# Mutating a minibinder against a bacterial DUF2442 domain-containing protein

Target, a bacterial DUF2442 domain-containing protein (possibly one domain of it): MIEIISAKQISEYKIEIIFNDKTKGIVDLKNTIFTDSRNIFKELKDPNKFKKFKIEFDTLSWENGLDLAPEFLYDLLVNSDKSIKIK

Starting minibinder: SLKEEIEKEIVKILMKKLKKIKDIAYKLKLAAEAGNKDEAKEYFAELVSSIRNMKEEMYDNSDRPGLAEIFKELNAQARGLFQFGKSLINALEQ

Predicted complex (target, then binder):
């Protein structure tokens, strides 16, 4: 079961994530936030709202109620070729 | 009004999804009490998936301010059910 161990904002819409299998990488959420037409995604275009994330429910969660599944984030990272396996 | 009728229908859908989440949480509880670790883990995965399914319906309707209070309540209940299920899994793994 994929789990998020840590999440750290690196720049606007980019979050460094470490998963429980030791995979580490930067997940770019710009397209995720900017291309979804649903209001809950549109609200996070505001960088002041986007920065207020945390790990909750074994997901990446925001104050407005949006959460993103670890499987989604993992697939997004793997498809970007920007991951490494740490020790 | 049509707006109010659509919102009532959305609430009915969400209540059905919440009932499903609660039914899975009950099955998880029974599996955990029986010491059936693999079964409990399967129900916990199903619980998480079902919570996610309910949240997707709320996301689809996030432009409806008339539903904001029910969404807050549903998110609070989902939080409690997740925490309940997680605590059972953690106890089995202890």
């Amino acid at each position: 079961m994929i789990e998020i161990i840590s999440a750290k904002q690196i720049s606007e819409y980019k979050i460094e994530i470490i998963f429980n299998d030791k995979t580490k990488g930067i997940v770019d959420l710009k397209n995720t936030i900017f291309t979804d037409s649903r209001n809950i995604f549109k609200e996070l275009k505001d960088p002041n709202k986007f920065k207020k994330f945390k790990i909750e429910f074994d997901t990446l969660s925001w104050e407005n109620g949006l959460d993103l599944a670890p499987e989604f984030l993992y697939d997004l990272l793997v498809n970007s070729d920007k991951s490494i396996k740490i020790k | 009004s049509l707006k109010e009728e659509i919102e009532k229908e959305i609430v009915k859908i969400l209540m059905k999804k919440l009932k499903k989440i609660k039914d899975i949480a009950y099955k998880l509880k029974l599996a955990a009490e029986a010491g059936n670790k693999d079964e409990a883990k399967e129900y916990f995965a199903e619980l998480v998936s079902s919570i996610r399914n309910m949240k997707e319906e709320m996301y689809d309707n996030s432009d409806r301010p008339g539903l904001a209070e029910i969404f807050k309540e549903l998110n609070a209940q989902a939080r409690g059910l997740f925490q309940f299920g997680k605590s059972l899994i953690n106890a089995l793994e202890q």

All structures and binding outcomes here are computational predictions, and none has been measured.

## Round 1: aspartate 60 to serine

Aspartate 60, on the binder's second helix, formed a salt bridge with the target's Arg38. Changing it to serine had a strongly negative predicted effect, and the complex could no longer be modelled with confidence. Serine was probably too short to engage the arginine well. The starting design remained the parent, the best design so far.

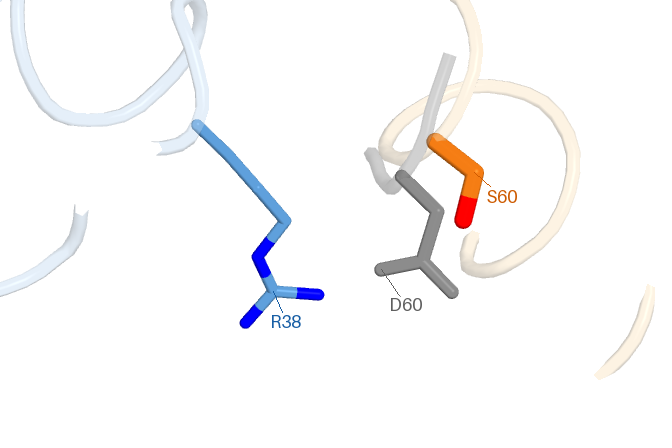
Aspartate 60 to serine near the target's Arg38, with the old side chain gray, the new one orange and target residues blue. Only one of the repeated predictions is pictured each time, with dashes for its possible hydrogen bonds; a bond that most other predictions lack is treated as absent in the text.

## Round 2: lysine 86 to glutamine

Lysine 86, on the binder's third helix, paired with the target's Asp58. With glutamine there, the predicted effect was sharply negative, and no reliable pose emerged. Glutamine can form hydrogen bonds but has no charge, so this acidic spot may require a cation. Lysine stayed.

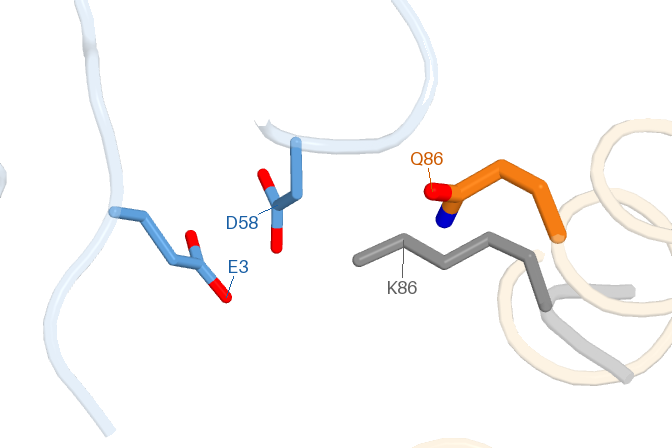
Lysine 86 to glutamine, with the target's Glu3 and Asp58.

## Round 3: phenylalanine 44 to leucine, aspartate 63 to alanine

The binder's Phe44, on the second helix, rested against the target's Met1, while Asp63, in the following loop, only grazed the target's Asn39. The pair had a large negative predicted effect, left the binder's placement uncertain and was discarded. Aromatic rings pack well against methionine, so leucine may have been a poor substitute, but the loop mutation could equally have been responsible.

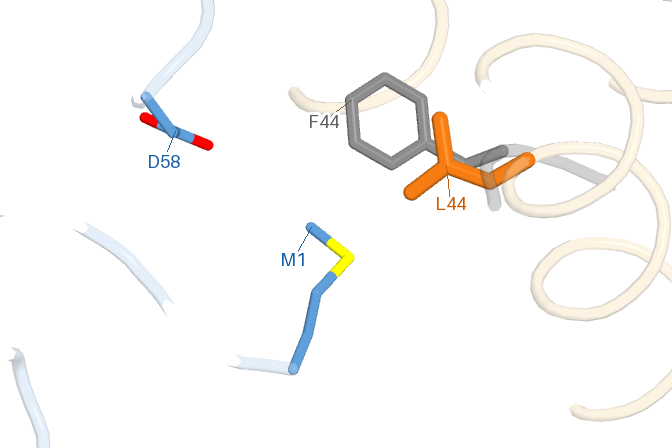
Phenylalanine 44 to leucine, with the target's Met1 and Asp58.

## Round 4: aspartate 63 to glutamate, phenylalanine 82 to tyrosine

Besides lengthening Asp63, this round added a hydroxyl to the binder's Phe82, which lay on the third helix against the target's Phe57 and Asp58. The predicted effect was negative, and the parent stood.

Glu63 still only brushed the target's Asn39. Tyr82 kept the ring's packing and gained a hydrogen bond to Asp58, but the binder's Tyr59 lost its packing against the target's Arg38. The gain at one edge may have been outweighed by loosening at the other.

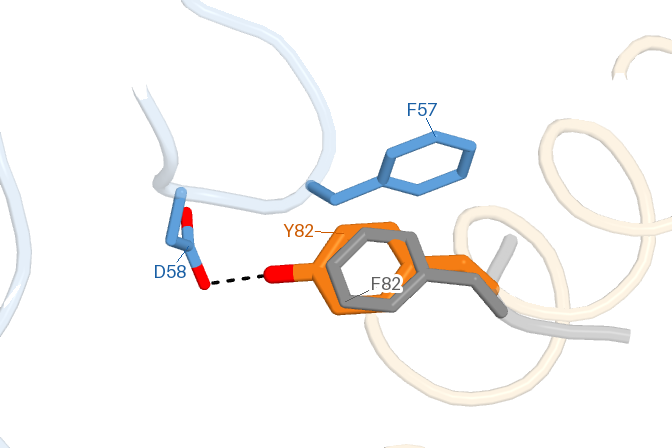
Phenylalanine 82 to tyrosine beside the target's Phe57 and Asp58.

## Round 5: arginine 52 to lysine

The binder's Arg52, on the second helix, lay against the target's Ala69 and made a salt bridge with its Glu71. Lysine had a negative predicted effect, gave no dependable pose and was not kept. Since the charge was preserved, arginine's longer reach and broad, flat tip probably mattered too.

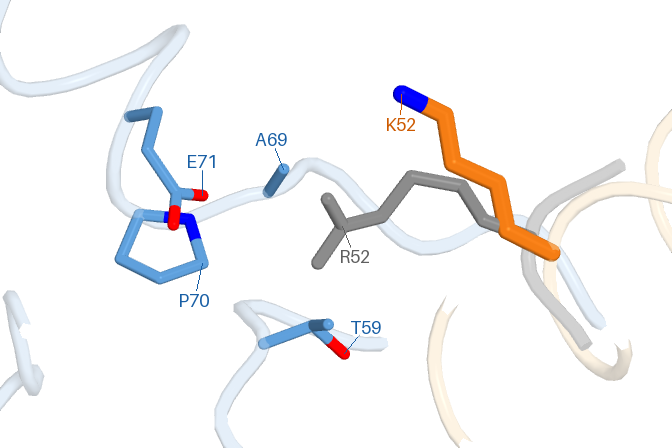
Arginine 52 to lysine, with the target's Thr59, Ala69, Pro70 and Glu71.

## Round 6: aspartate 63 to asparagine, lysine 86 to histidine

These mutations changed the binder's loop residue near the target's Asn39 and the lysine that paired with the target's Asp58. Their predicted effect was heavily negative, with no trustworthy complex, and both were dropped. Histidine is shorter than lysine and mostly neutral, which fitted the reading of round 2, although Asn63 may have contributed.

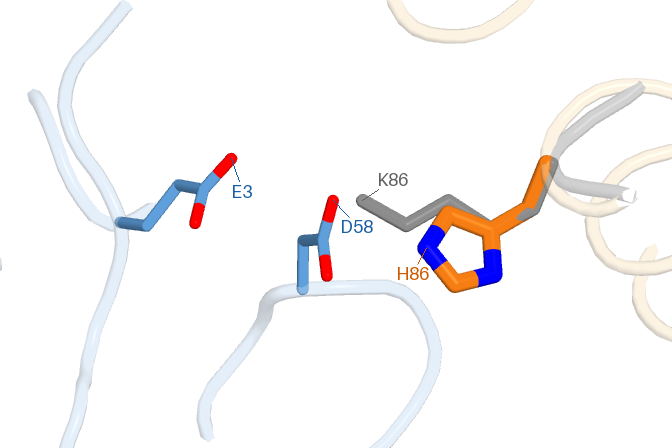
Lysine 86 to histidine, laid onto the parent's pose, with the target's Glu3 and Asp58.

## Round 7: tyrosine 59 to histidine, lysine 86 to histidine

The binder's Tyr59, on the second helix, nestled against the target's Arg38, Ile40 and Leu66 and hydrogen-bonded to the backbone and side chain of Asp67. It was replaced together with Lys86, the partner of the target's Asp58. A large negative predicted effect ruled out the pair, and the pose was unresolved. The smaller ring probably could not span tyrosine's contacts, but His86 was also suspect.

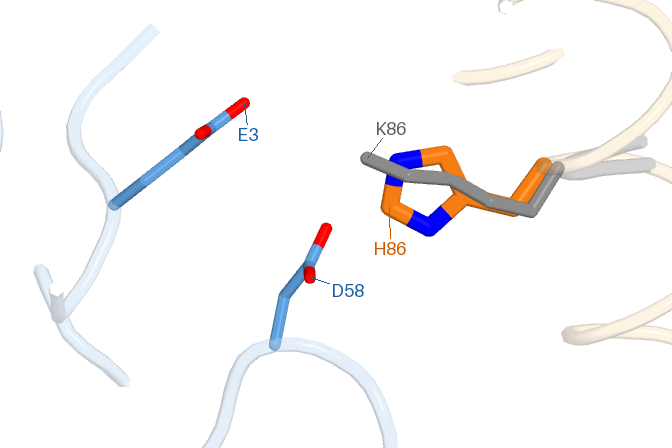
Lysine 86 to histidine, overlaid on the parent's pose near the target's Glu3 and Asp58.

## Round 8: tyrosine 59 to leucine, asparagine 75 to serine

Here the binder's well-connected Tyr59 changed along with Asn75, a third-helix residue that skimmed the target's Phe57 and Gly65. The predicted effect was strongly negative, no convincing pose was found, and the parent was retained. Leucine is hydrophobic but cannot hydrogen-bond to the target's Asp67 through its side chain, making it the likelier, though unproven, cause.

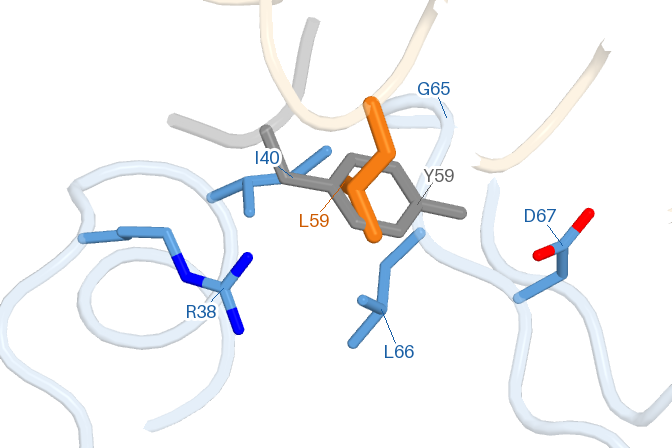
Tyrosine 59 to leucine among the target's Arg38, Ile40, Gly65, Leu66 and Asp67.

## Round 9: asparagine 75 to arginine, arginine 79 to glutamate

One helical turn beyond the lightly engaged Asn75, the binder's Arg79 formed a salt bridge with the target's Glu56 and leaned on its Phe57. Mutating both had a severely negative predicted effect and left the binding mode unclear, so neither was kept. Glu79 may have been repelled by the target's Glu56, and the bulky Arg75 may have crowded the interface.

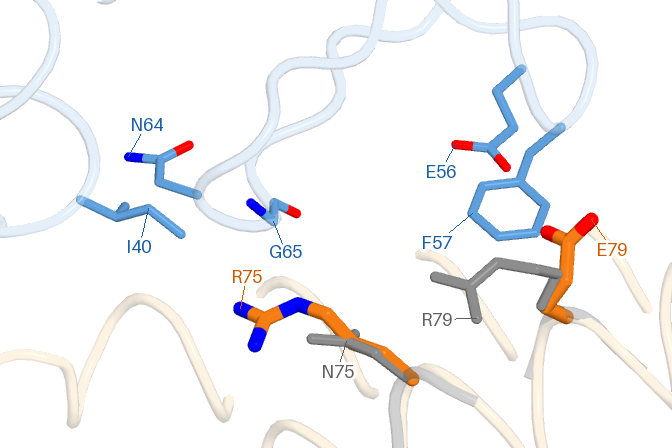
Arginine 79 to glutamate and asparagine 75 to arginine, laid onto the parent's pose, with the target's Ile40, Glu56, Phe57, Asn64 and Gly65.

## Round 10: lysine 55 to isoleucine, alanine 78 to tyrosine

The binder's Lys55, on the second helix, ran along the target's Phe57 and Asp67 and formed a salt bridge with the latter. Ala78, on the third helix, just reached Phe57. The predicted effect was large and negative, and the poorly placed variant was set aside. Isoleucine could not pair with aspartate, and tyrosine may have been too large for alanine's space.

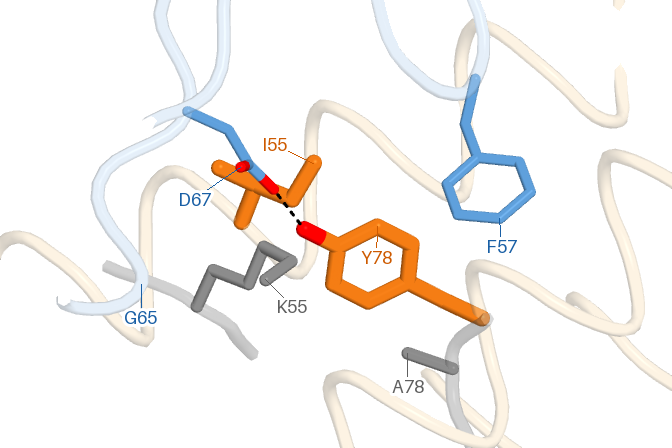
Lysine 55 to isoleucine and alanine 78 to tyrosine, with the target's Phe57, Gly65 and Asp67.

## Round 11: arginine 52 to glutamate, arginine 79 to tryptophan

These binder arginines paired with the target's Glu71 and Glu56, respectively. Replacing them had a strongly negative predicted effect, no credible pose remained, and the parent was unchanged. Glu52 probably set like charges against each other. Tryptophan may have been too bulky, but its share could not be separated.

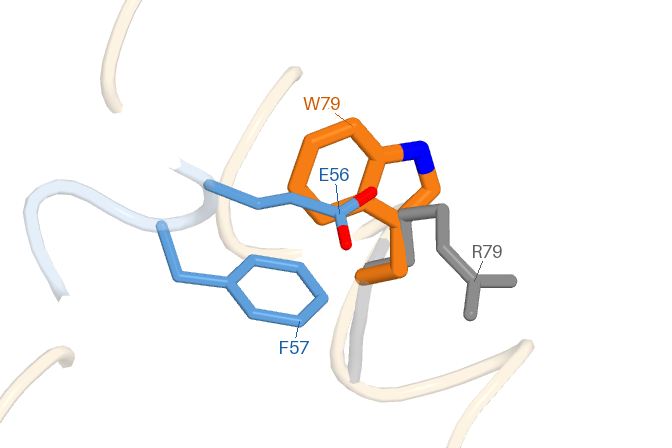
Arginine 79 to tryptophan, laid onto the parent's pose beside the target's Glu56 and Phe57.

## Round 12: aspartate 63 to tyrosine

This time the binder's Asp63, with its faint contact to the target's Asn39, changed alone. The predicted effect was sharply negative, the pose became unreliable, and aspartate stayed. So small a contact did not explain the result. Aspartate may have helped shape the loop, which also cast suspicion on the earlier mutations here.

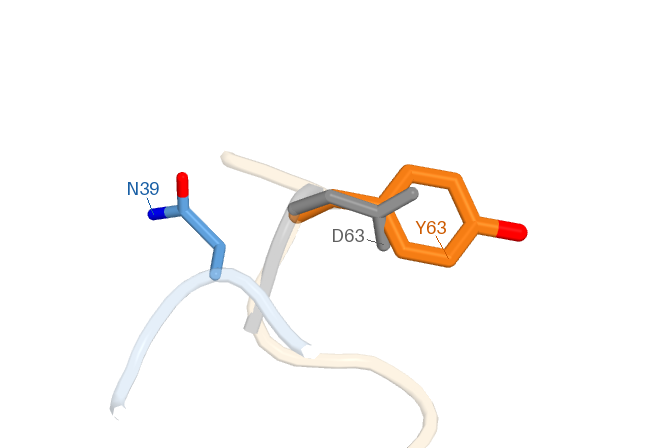
Aspartate 63 to tyrosine near the target's Asn39.

## Round 13: tyrosine 59 to aspartate, serine 62 to valine

The binder's loop residue Ser62 hydrogen-bonded to the target's Asn39 and Ile40 and tucked against Ile40. It was mutated with Tyr59, which spanned the target's Ile40 and Asp67. The pair was rejected for a large negative predicted effect, with no well-defined complex. Asp59 would put a negative charge near Asp67, while valine lacks serine's hydroxyl, and either could have hurt.

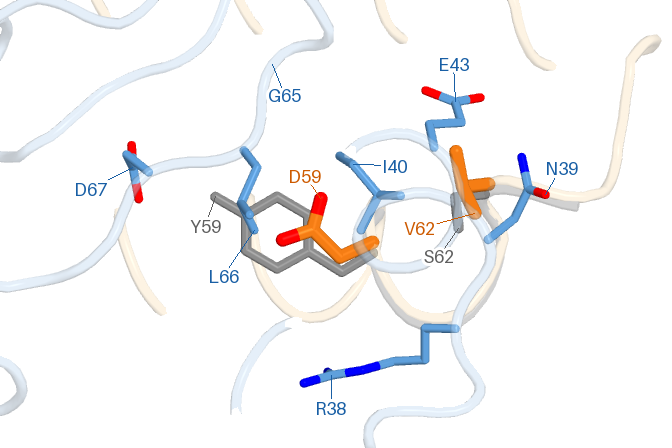
Tyrosine 59 to aspartate and serine 62 to valine, laid onto the parent's pose, with target residues including Arg38, Asn39, Ile40 and Asp67.

## Round 14: serine 62 to lysine

The binder's Ser62, held against the backbone of the target's Asn39 and Ile40, was now replaced alone. Lysine's predicted effect was strongly negative, and it was dropped without yielding a secure pose. Together with the valine variant, this suggested a tight site suited to a small hydrogen-bonding side chain.

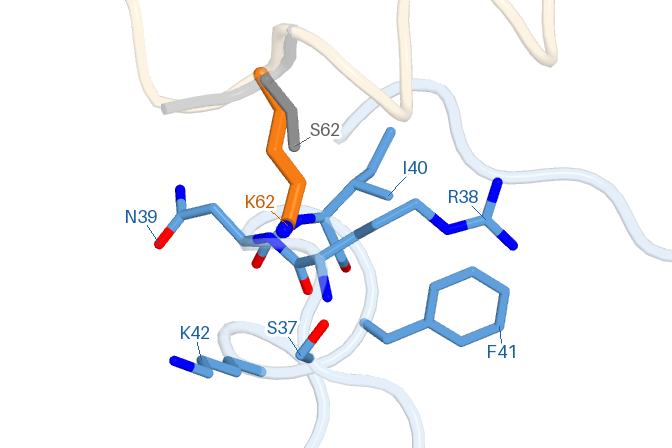
Serine 62 to lysine, laid onto the parent's pose, with the target's Ser37 through Lys42.

## Round 15: lysine 55 to methionine, tyrosine 59 to phenylalanine

The binder's Lys55 and Tyr59 both made polar contacts with the target's Asp67, and their replacements had similar shapes without the polar tips. The predicted effect was heavily negative, leaving the pose in doubt and the parent in place. Shape alone was apparently insufficient, probably because covering an aspartate without offering it partners is costly.

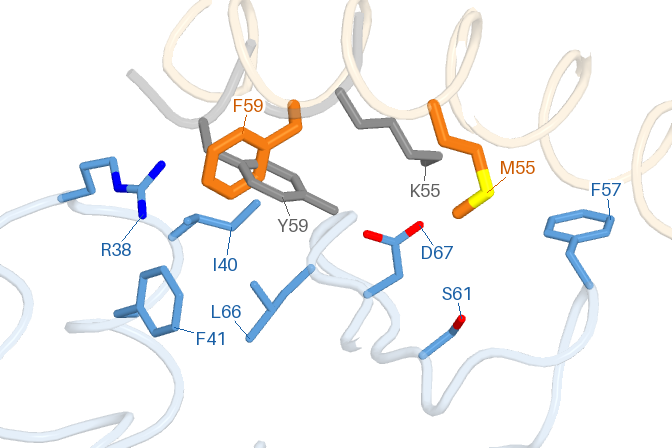
Tyrosine 59 to phenylalanine and lysine 55 to methionine, with target residues including Ile40, Phe57, Leu66 and Asp67.

## Round 16: arginine 64 to tyrosine, arginine 79 to leucine

The binder's Arg64, in the loop, had no lasting contact with the target, whereas Arg79 paired with the target's Glu56 and touched its Phe57. The predicted effect was positive, and this variant became the parent.

Tyr64 likewise made no persistent contact. Leu79 packed against Glu56 and Phe57, and the binder's Ile51 now met Phe57 too. The salt bridge was thus dispensable in this combination. A compact hydrophobic residue may have suited Phe57 better than the charged or bulky ones tried, though an indirect contribution from Tyr64 remained possible.

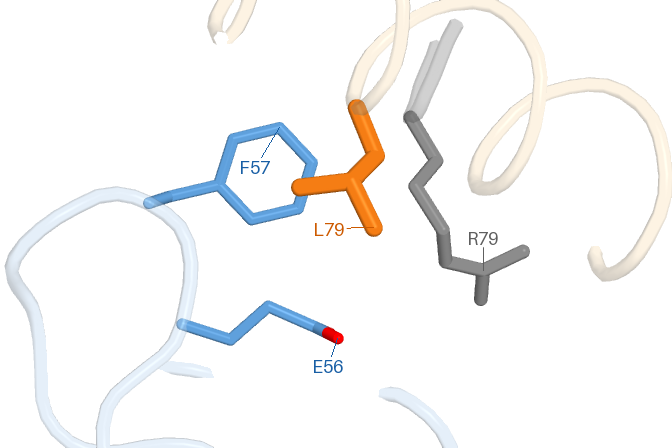
Arginine 79 to leucine beside the target's Glu56 and Phe57.

## Round 17: tyrosine 59 to asparagine, aspartate 63 to glycine

In the new parent, the binder's Asp63 hydrogen-bonded to the backbone of the target's Asn39, and Tyr59 still engaged the target's Arg38, Ile40, Leu66 and Asp67. Changing both had a large negative predicted effect and produced no firm pose, so they were restored. Asparagine probably offered too little packing surface, and glycine may have loosened the loop.

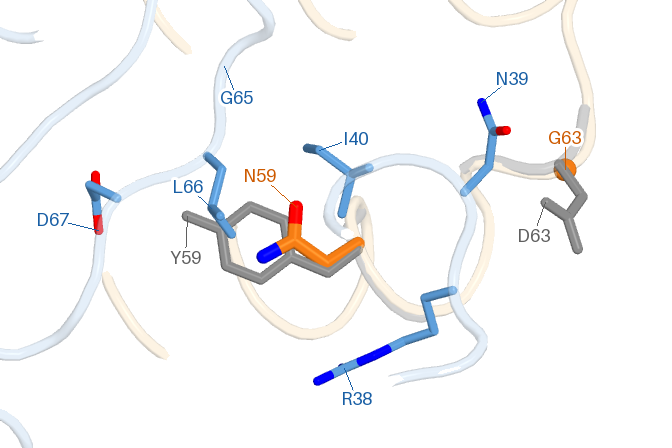
Tyrosine 59 to asparagine and aspartate 63 to glycine, laid onto the parent's pose, with target residues including Asn39, Ile40, Leu66 and Asp67.

## Round 18: alanine 45 to lysine

The binder's Ala45, on the second helix, scarcely reached the target's Met1. Lysine had a positive predicted effect and was carried forward.

Lys45 packed against Met1, suggesting that its long hydrocarbon stem covered surface that alanine had left open. Elsewhere, the binder's Lys55 gave up its packing with the target's Phe57 and gained a hydrogen bond to the backbone of Gly65.

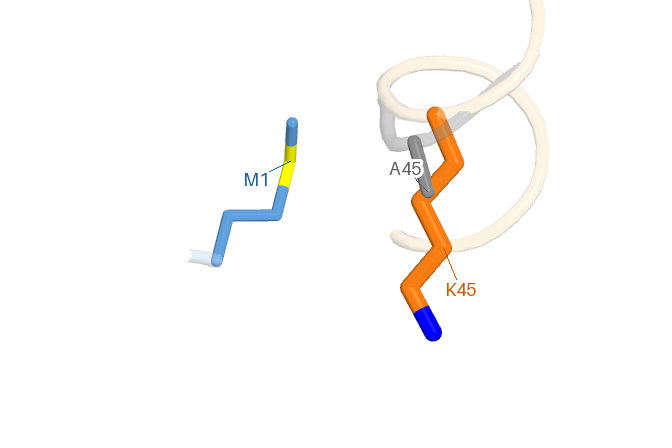
Alanine 45 to lysine beside the target's Met1.

## Round 19: lysine 41 to tyrosine, aspartate 60 to asparagine

On the binder's second helix, Lys41 had no stable target contact, and Asp60 formed its salt bridge with the target's Arg38. For this pair the predicted effect was positive, and both mutations were kept.

Tyr41 lay against the target's Met1 and hydrogen-bonded to its backbone, while Asn60 held Arg38 through a hydrogen bond. Unlike serine in round 1, asparagine preserved aspartate's length, so reach may have mattered more than charge. Neither mutation could be credited alone.

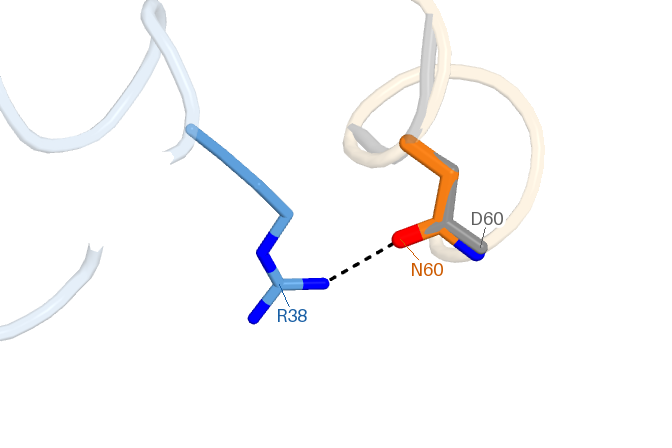
Aspartate 60 to asparagine near the target's Arg38.

## The best design

The round 19 design was best overall, with a confidently modelled interface and a large positive predicted effect relative to the start. It carried Tyr41, Lys45, Asn60, Tyr64 and Leu79.

Final sequence: SLKEEIEKEIVKILMKKLKKIKDIAYKLKLAAEAGNKDEAYEYFKELVSSIRNMKEEMYNNSDYPGLAEIFKELNAQALGLFQFGKSLINALEQ

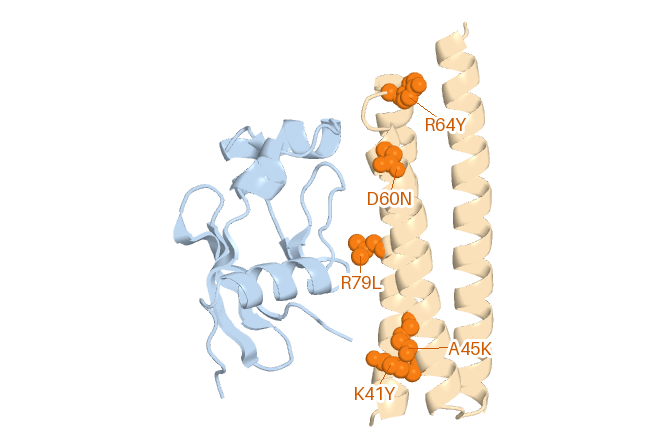
The final complex, with the target pale blue, the binder pale orange and side chains that differ from the start as orange spheres.

## What this target wants from a binder

The predictions favored nonpolar cover for two target residues. Met1 was covered by the binder's Tyr41, Phe44, Lys45 and Val48, and Phe57 by Ile51, Ala78, Leu79 and Phe82. Every improving round added packing at one of these patches.

They also favored cations opposite the target's acids: the binder's Arg52 for Glu71, Lys55 for Asp67, and Lys86 for Glu3 and Asp58. The target's Arg38 was served by the binder's Glu56 and an aspartate-length polar residue at 60. Binder position 59 suited tyrosine, which packed against the target's Ile40 and Leu66 while hydrogen-bonding to the Asp67 backbone, although its replacements were never tested alone. The binder's loop did best with a small, polar Ser62 and with Asp63.

The predictions argued against neutralizing those three cations, shortening positions 52 or 60, stripping the polar groups facing the target's Asp67, placing acids opposite acids, or putting large side chains at binder positions 62 and 63.